The target is an ACT domain-containing protein from a Candidatus Bathyarchaeota archaeon.

Target sequence, possibly a single domain: MFILLSSSNGKITIPIRELNIDDGCFLVYKHGKKLMLKRIGDLNDVVVYVRVQVNNVPGIKANVMLKLAEYSELKTAKFEEKGEEIIIHLVVKVIDNNFFRKISDDLRETLHVKKCDISILNHSLD

Starting nanobody, numbered sequentially rather than by an antibody scheme: QVQLQESGGGLVQAGGSLRLSCAASGNTDSILYTGWYRQAPGKERELVASIFRGGNTQYADSVKGRFTISRDNAKNTVYLQMNSLKPEDTAVYYCAALTLSNNYFTLSDPASYNYWGQGTQVTVSS

Predicted complex (target, then binder):
């Protein structure tokens, strides 16, 4: 089964329920010339994008992930290795009230972490 | 290379319990996540539970409160304790390992996992 869609103003609307896909949060990314969608959570989940710039040293990826694991559940990770640095991209579901209060400081106080940025991907649009 | 071997499956009455084991061998230090997946006939393989190298755990909503994932580092073995079993838990259960060799992964996506066991059948009779 397939659905034919047209874009409008640089956007497409996908009737996911017609494809037997539940409402939720979706990660959308480009793979070559393909557009990929992956369901990563429910509408009520607080889903956050965390971007961390680190020195490329042994164990740093796992250490950053360990820090986030105290307050959140990992959904997706991407690592961009750029010689002496790694850009770590994490999509997490928040599970602890202290996430927003503590995670930036916890990451910035971690050895070899140079910079971190946090943005909410999924929030109540209404 | 990582090799995974499941054990502990079998036939059990509804309301009963089983404990699955996943013994890992080879380059086990490379494992970032170990997960249990299940696949019922005619259904997609779904993540049941995962455990991070640091010990943090995640569960599918359908098994929360009934299933517990744990790890014995000395034996390189991950366990899935399944309590209060229901007929809908009937499936082949697979152990899977995700390593840092991937520069992109989604924990709920079976394609993200580098190594898989052969599977063990769990059958829950009504």
């Amino acid at each position: 089964m397939f659905i034919l869609l047209s874009s409008s103003n640089g956007k497409i609307t996908i009737p996911i329920r017609e494809l037997n896909i539940d409402d939720g949060c979706f990660l959308v990314y480009k793979h070559g010339k393909k557009l990929m969608l992956k369901r990563i959570g429910d509408l009520n989940d607080v889903v956050v994008y965390v971007r961390v710039q680190v020195n490329n040293v042994p164990g740093i990826k796992a250490n950053v992930m360990l820090k986030l694991a105290e307050y959140s559940e990992l959904k997706t990770a991407k690592f961009e290795e750029k010689g002496e640095e790694i850009i770590i991209h994490l999509v997490v579901k928040v599970i602890d009230n202290n996430f927003f209060r503590k995670i930036s400081d916890d990451l910035r106080e971690t050895l070899h972490v140079k910079k971190c940025d946090i943005s909410i991907l999924n929030h109540s649009l209404d | 290379q990582v090799q995974l071997q499941e054990s502990g499956g079998g036939l059990v009455q509804a309301g009963g319990s089983l404990r699955l084991s996943c013994a890992a061998s080879g380059n086990t230090d490379s494992i970032l996540y170990t997960g249990w997946y299940r696949q019922a006939p005619g259904k997609e393989r779904e993540l049941v539970a995962s455990i991070f190298r640091g010990g943090n755990t995640q569960y599918a909503d359908s098994v929360k409160g009934r299933f517990t994932i744990s790890r014995d580092n000395a034996k390189n073995t991950v366990y899935l304790q399944m309590n209060s079993l229901k007929p809908e838990d009937t499936a082949v259960y697979y152990c899977a390992a995700l390593t840092l060799s991937n520069n992109y992964f989604t924990l709920s996506d079976p394609a993200s996992y580098n190594y898989w066991g052969q599977g063990t059948q769990v059958t829950v009779s009504s």

All structures and outcomes here come from computation, and no affinity has been measured.

## Round 1: R53I

Q: The binder's R53, in CDR2, only grazes the target's A62. Is the R53I variant predicted to retain less affinity than the starting design?

A: No, it is predicted to retain about the same. I53 makes no lasting contact, and the arginine probably contributed little. The starting design stays.

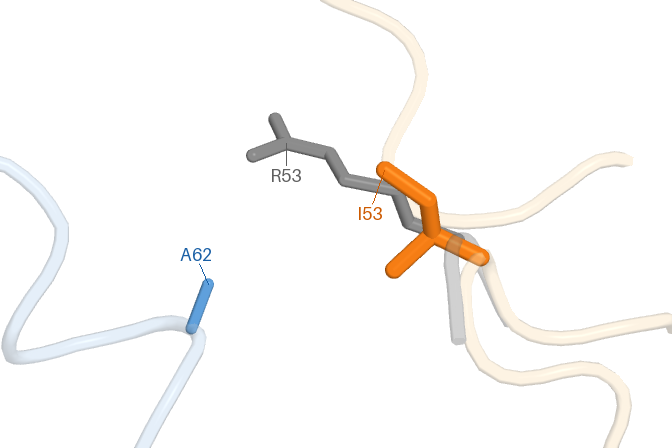
R53I beside the target's A62, with the old side chain gray, the new one orange and target residues blue. Here and below, any dashes link polar atoms that lie close in one sampled model; the text goes by what most predictions agree on, which may be fewer bonds.

## Round 2: N102P and Y104H

Q: In the binder's CDR3, N102 brushes the target's F79, and Y104 rests against its Y29, T76 and K78. Is N102P with Y104H a neutral change for predicted binding?

A: No, it is highly detrimental and is dropped. The variant cannot be placed reliably on the target. Proline may distort the loop just before the binder's N103, which hydrogen-bonds to the target's backbone, but neither mutation is tested alone.

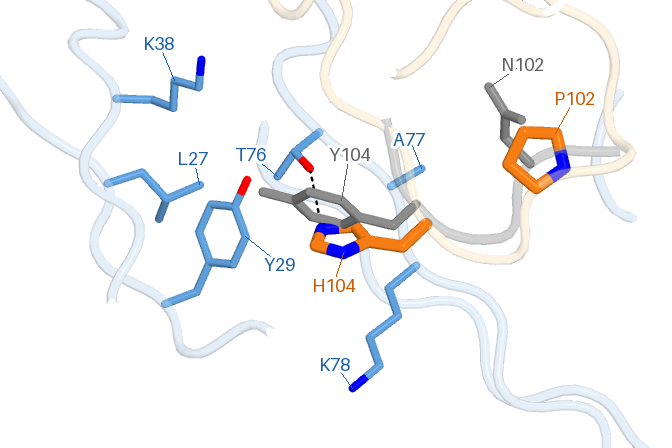
N102P and Y104H, with target residues including Y29, T76 and K78.

## Round 3: N114D

Q: The binder's N114, late in CDR3, has no lasting target contact. I need a binder at least as good as the best design so far. Is N114D predicted to clear that bar?

A: Yes, it roughly matches it, though it is not adopted. D114 also stays clear of the target, so its charge likely has no partner there.

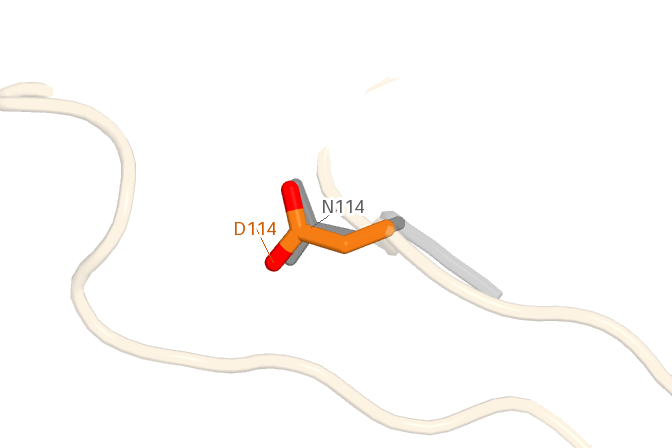
N114D, with no target residue near enough to draw.

## Round 4: N56S

Q: The binder's N56, in CDR2, lies against the target's helical A69 and hydrogen-bonds to its backbone. What is the impact of N56S on predicted binding strength?

A: It is essentially unaffected, and N56 stays. The shorter serine loses the hydrogen bond and only skims A69, suggesting that this bond matters little.

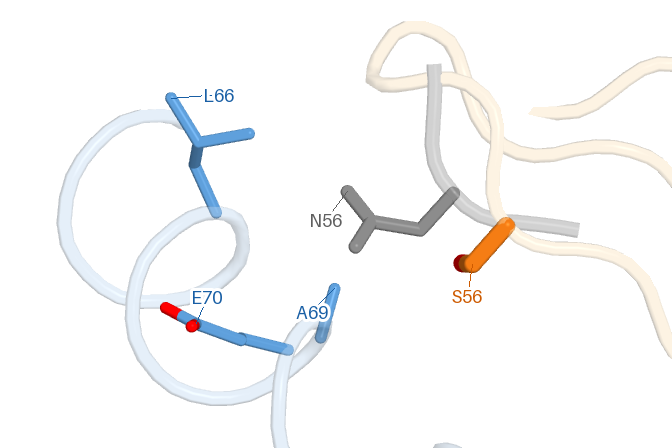
N56S near the target's L66, A69 and E70.

## Round 5: Y104K and T106R

Q: The binder's Y104 touches the target's Y29, T76 and K78, while its T106 hydrogen-bonds to T76. Do Y104K and T106R together make the modelled binder stickier?

A: No, far less sticky, and both are discarded. No dependable bound arrangement emerges. Added positive charge may be repelled by the target's K38, K75 and K78, though the blame cannot be divided between the mutations.

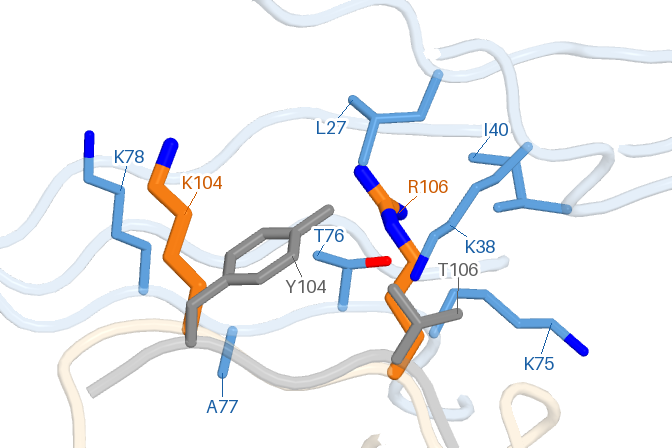
Y104K and T106R, laid onto the earlier design's pose, near the target's K38, K75, T76 and K78.

## Round 6: Q58Y and F105I

Q: The binder's Q58, in CDR2, leans on the target's E73. Its F105, in CDR3, nestles among the target's M65, L74, A77 and F79, with a backbone hydrogen bond to A77. Do Q58Y and F105I impair predicted binding?

A: Yes, binding is impaired in the model, so neither is kept. Y58 still meets E73, and the binder's L100 picks up the target's A62. I105 keeps the backbone bond and F79 but loses its packing against M65, L74 and A77. Isoleucine may be too small for this patch, although Q58Y could share the blame.

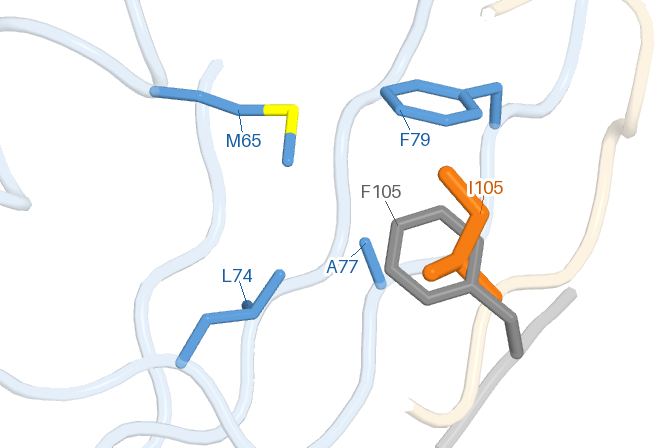
F105I among the target's M65, L74, A77 and F79.

## Round 7: G54F and F105W

Q: The binder's G54, in CDR2, hardly reaches the target's L66, while its F105 sits among M65, L74, A77 and F79. Is the variant with G54F and F105W predicted to retain less affinity than the best design so far?

A: No, it is predicted to hold more, and both mutations are carried forward. F54 now covers L66. W105 shifts away from M65, L74 and F79 to lie along T76 and A77, keeping the backbone bond to A77 and adding a hydrogen bond with T76.

Elsewhere, the binder's Q58 and D109 gain hydrogen bonds to the target's K75 and Y29, respectively, while its Y33 and L100 lose packing. Extra buried surface and new hydrogen bonds plausibly outweigh the losses, but this round cannot credit either mutation alone.

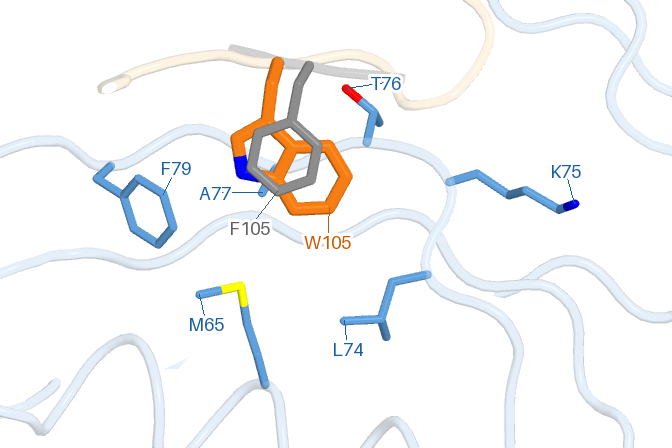
F105W with the target's M65, L74, K75, T76, A77 and F79.

## Round 8: D109F

Q: The binder's D109, in CDR3, hydrogen-bonds to the target's Y29 and sits against both Y29 and K38. Is D109F neutral for predicted binding?

A: No, it is severely detrimental, and D109 stays. The prediction finds no convincing complex. Phenylalanine probably fails because it removes the hydrogen bond and puts a bulky, uncharged ring where an acid complemented a lysine.

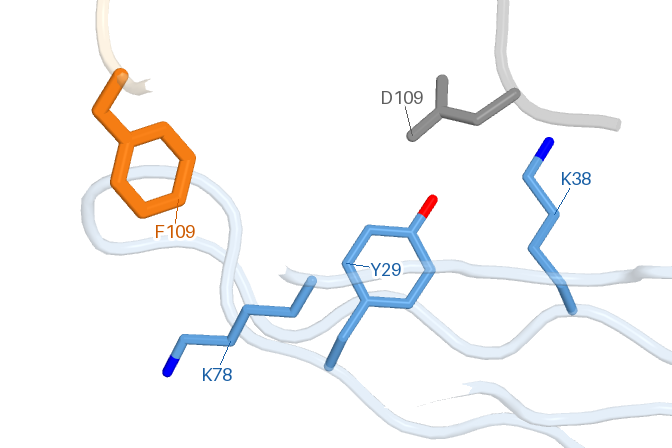
D109F, laid onto the earlier design's pose, beside the target's Y29, K38 and K78.

## Round 9: Y33F

Q: The binder's Y33, in CDR1, now makes only glancing contact with the target's L74. Is Y33F predicted to be at least as good as the best design so far?

A: Yes, it surpasses that design and is carried forward. F33 settles against L74, as do the binder's F52 and W105, and W105 also reaches the target's K75. Removing the polar hydroxyl likely lets these rings close around the leucine.

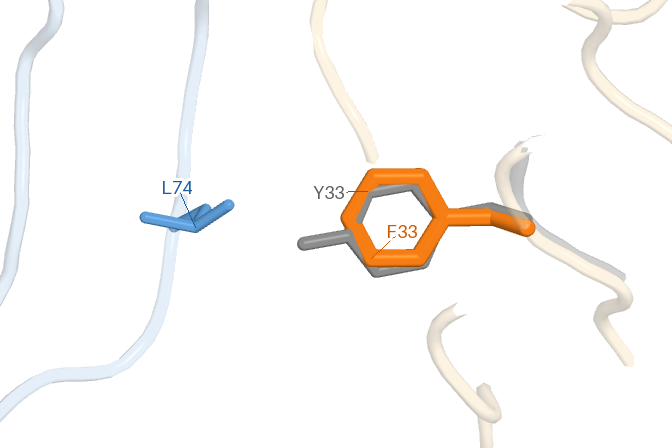
Y33F next to the target's L74.

## Round 10: F52I

Q: The binder's F52, in CDR2, spans the target's M65, L66, A69 and L74. How does F52I affect predicted binding strength?

A: It decreases, so F52 stays. I52 keeps L66 and A69 but misses M65 and L74. The binder's F54 and N56 also lose their packing against the helix, although its L100 gains the target's A62. Isoleucine seems to lack the reach and flat shape needed to bridge helix and strand.

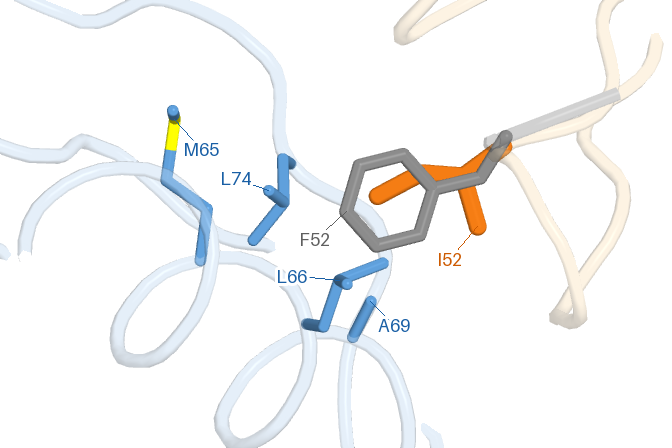
F52I facing the target's M65, L66, A69 and L74.

## Round 11: Y104D

Q: At this stage the binder's Y104 rests only on the target's K78. Does Y104D make the modelled binder stickier?

A: No, about equally sticky, and Y104 is retained. D104 still lies against K78. The binder's N103 gains contact with the target's K61 and F79, while its W105 loses M65, L74 and K75, changes that may offset each other. An aromatic ring appears unnecessary at 104, so its loss alone is a doubtful explanation for rounds 2 and 5.

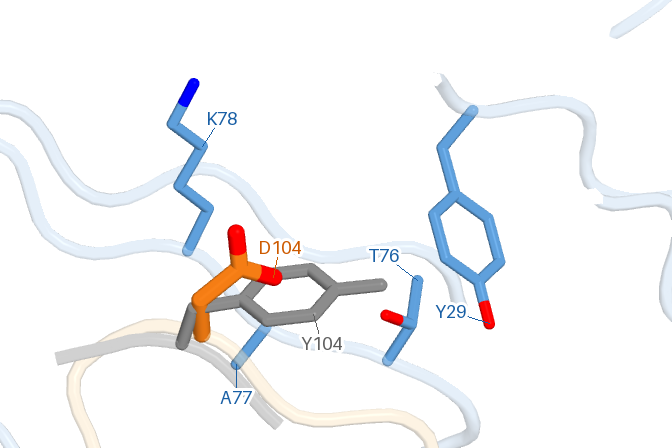
Y104D near the target's Y29, T76, A77 and K78.

## Round 12: T106A

Q: The binder's T106 touches the target's L27 and hydrogen-bonds to its T76. Does T106A impair predicted binding?

A: Yes, drastically, and it is rejected. The variant has no trustworthy placement on the target. Alanine removes both a hydroxyl and a methyl group, so either the missing bond or a gap beside L27 could be responsible.

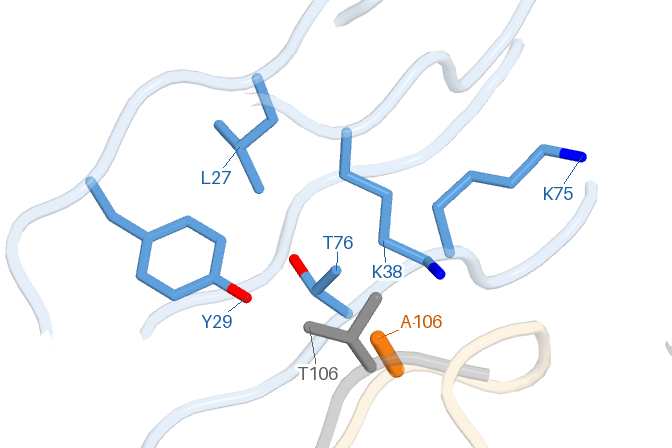
T106A with the target's L27, Y29, K38, K75 and T76.

## Round 13: L107N and P110T

Q: In the binder's CDR3, L107 pairs backbone to backbone with the target's K75, and P110 lightly touches the target's K38. Is the variant with L107N and P110T predicted to retain less affinity than the best design so far?

A: Yes, far less, and neither is kept. Its position on the target becomes uncertain. The earlier contacts do not explain this, since asparagine could make the same backbone bond. Losing leucine's bulk or proline's rigidity may unsettle the loop.

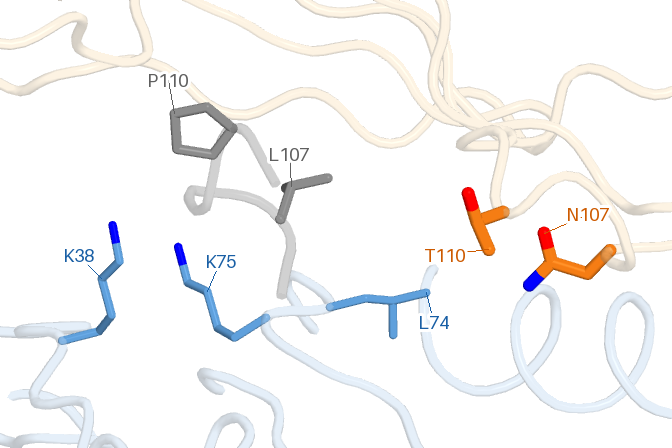
L107N and P110T, laid onto the earlier design's pose, near the target's K38, L74 and K75.

## Round 14: F52W

Q: The binder's F52 still bridges the target's M65, L66, A69 and L74. Is F52W a neutral change for predicted binding?

A: No, it is strongly detrimental, and F52 remains. W52 keeps M65 and L74 but loses L66 and A69. The binder's F33 comes away from L74, and its N56 no longer nestles against A69. The larger ring probably crowds its neighbours. Together with F52I, this suggests a site closely fitted to phenylalanine.

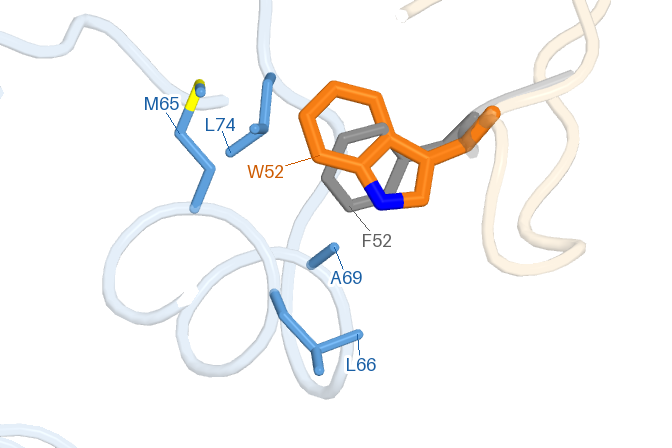
F52W against the target's M65, L66, A69 and L74.

## Round 15: T106I

Q: The binder's T106 meets the target's L27 and forms a hydrogen bond with its T76. The bar is the best design so far. Is T106I predicted to clear it?

A: Yes, it does better and is carried forward. I106 gives up the hydrogen bond but lies against both L27 and Y29. That bond is evidently dispensable, which makes lost bulk the likelier problem with T106A. Isoleucine keeps threonine's branched shape and offers more nonpolar surface.

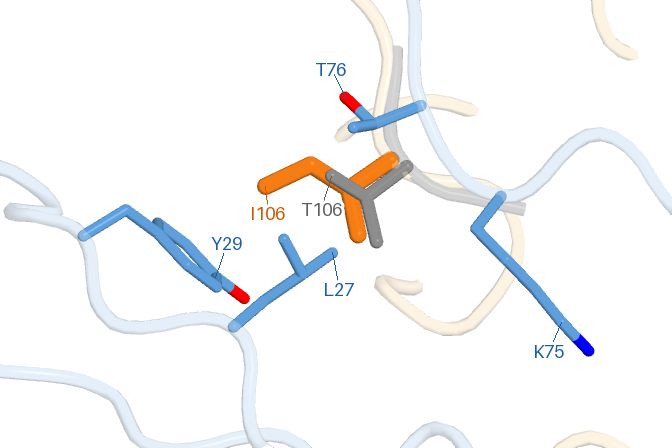
T106I beside the target's L27, Y29, K75 and T76.

## Round 16: N102Y

Q: The binder's N102 just skims the target's F79. What does N102Y do to predicted binding strength?

A: It is about unchanged, and N102 stays. Y102 finds no lasting partner, although the binder's L100 regains F79. The ring probably buries too little surface to matter.

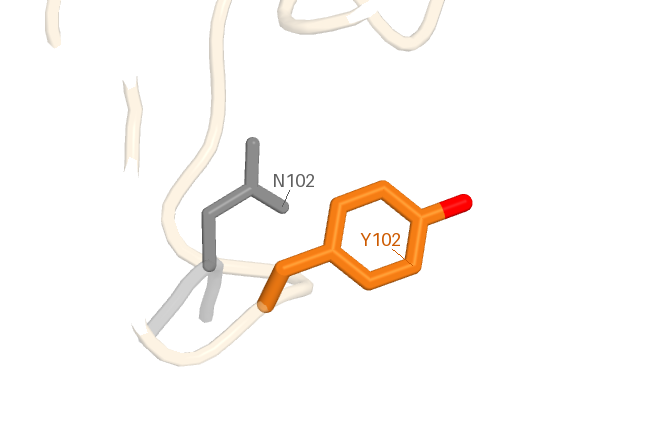
N102Y, with no target residue within drawing distance.

## Round 17: L32W

Q: The binder's L32, in CDR1, rests on the target's M65. Does L32W make the modelled binder stickier?

A: No, about equally sticky, so L32 is kept. W32 spreads across the target's K61, A62 and M65, but the binder's F52 loses L66 and its W105 loses M65. The new packing seems to come at the neighbours' expense.

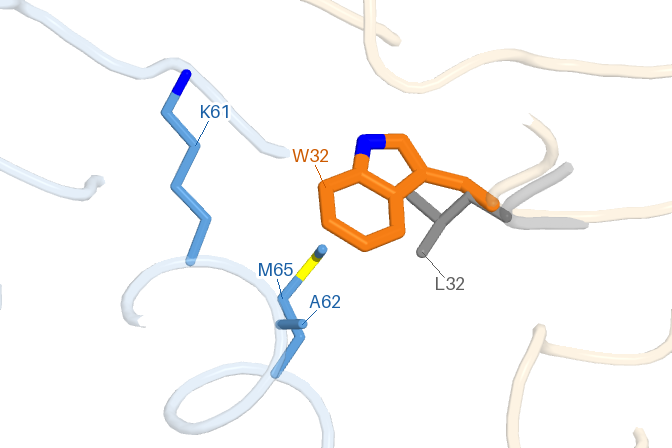
L32W alongside the target's K61, A62 and M65.

## Round 18: F54N

Q: The binder's F54 lies over the target's L66. Does F54N impair predicted binding?

A: Yes, modelled binding is impaired, and F54 stays. N54 only brushes the target's L66, A69 and E70, while the binder's L107 gains packing against K75. A small polar side chain probably covers the leucine poorly, which suggests that F54 contributed to the gain in round 7.

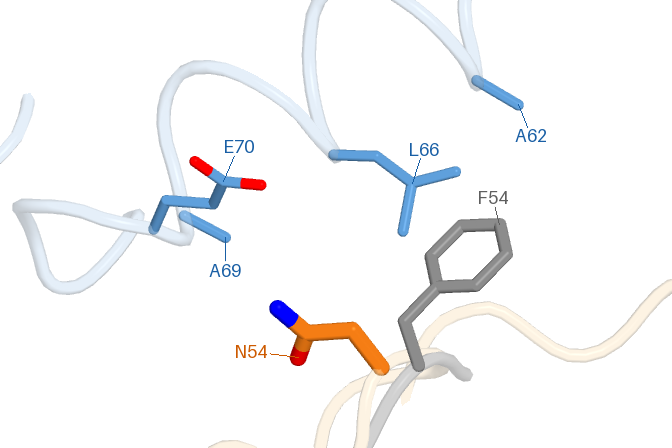
F54N near the target's A62, L66, A69 and E70.

## What this target wants

The best design overall comes from round 15. It carries Y33F, G54F, F105W and T106I and is predicted to bind far better than the starting nanobody.

Final sequence: QVQLQESGGGLVQAGGSLRLSCAASGNTDSILFTGWYRQAPGKERELVASIFRFGNTQYADSVKGRFTISRDNAKNTVYLQMNSLKPEDTAVYYCAALTLSNNYWILSDPASYNYWGQGTQVTVSS

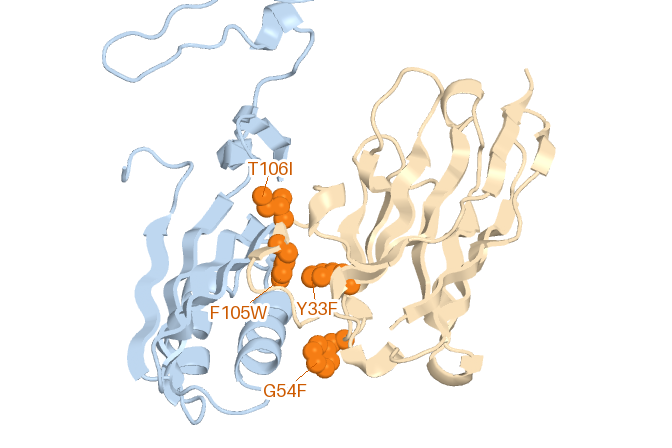
The whole final complex, with the target pale blue, the binder pale orange and the side chains that differ from the start as orange spheres.

The predictions favor well-fitted nonpolar cover over the target's M65, L66, A69 and L74. On the binder, that means phenylalanine at 33 against L74, at 52 between helix and strand, and at 54 over L66.

They also favor a CDR3 that runs along the target's strand, with the binder's N103, W105 and L107 hydrogen-bonding backbone to backbone with F79, A77 and K75, respectively. A large aromatic appears to suit binder position 105, although it was never changed alone. Position 106 prefers a branched hydrophobic side chain against the target's L27 and Y29, and 109 suits an aspartate that hydrogen-bonds to Y29 near K38.

Binder positions 32, 53, 56, 102, 104 and 114 each tolerate the single substitution tried, without predicted gain. The models argue against isoleucine or tryptophan at 52, asparagine at 54, alanine at 106 and phenylalanine at 109. Evidence from paired mutations also cautions against adding positive charge near the target's lysines, or adding or removing prolines in CDR3.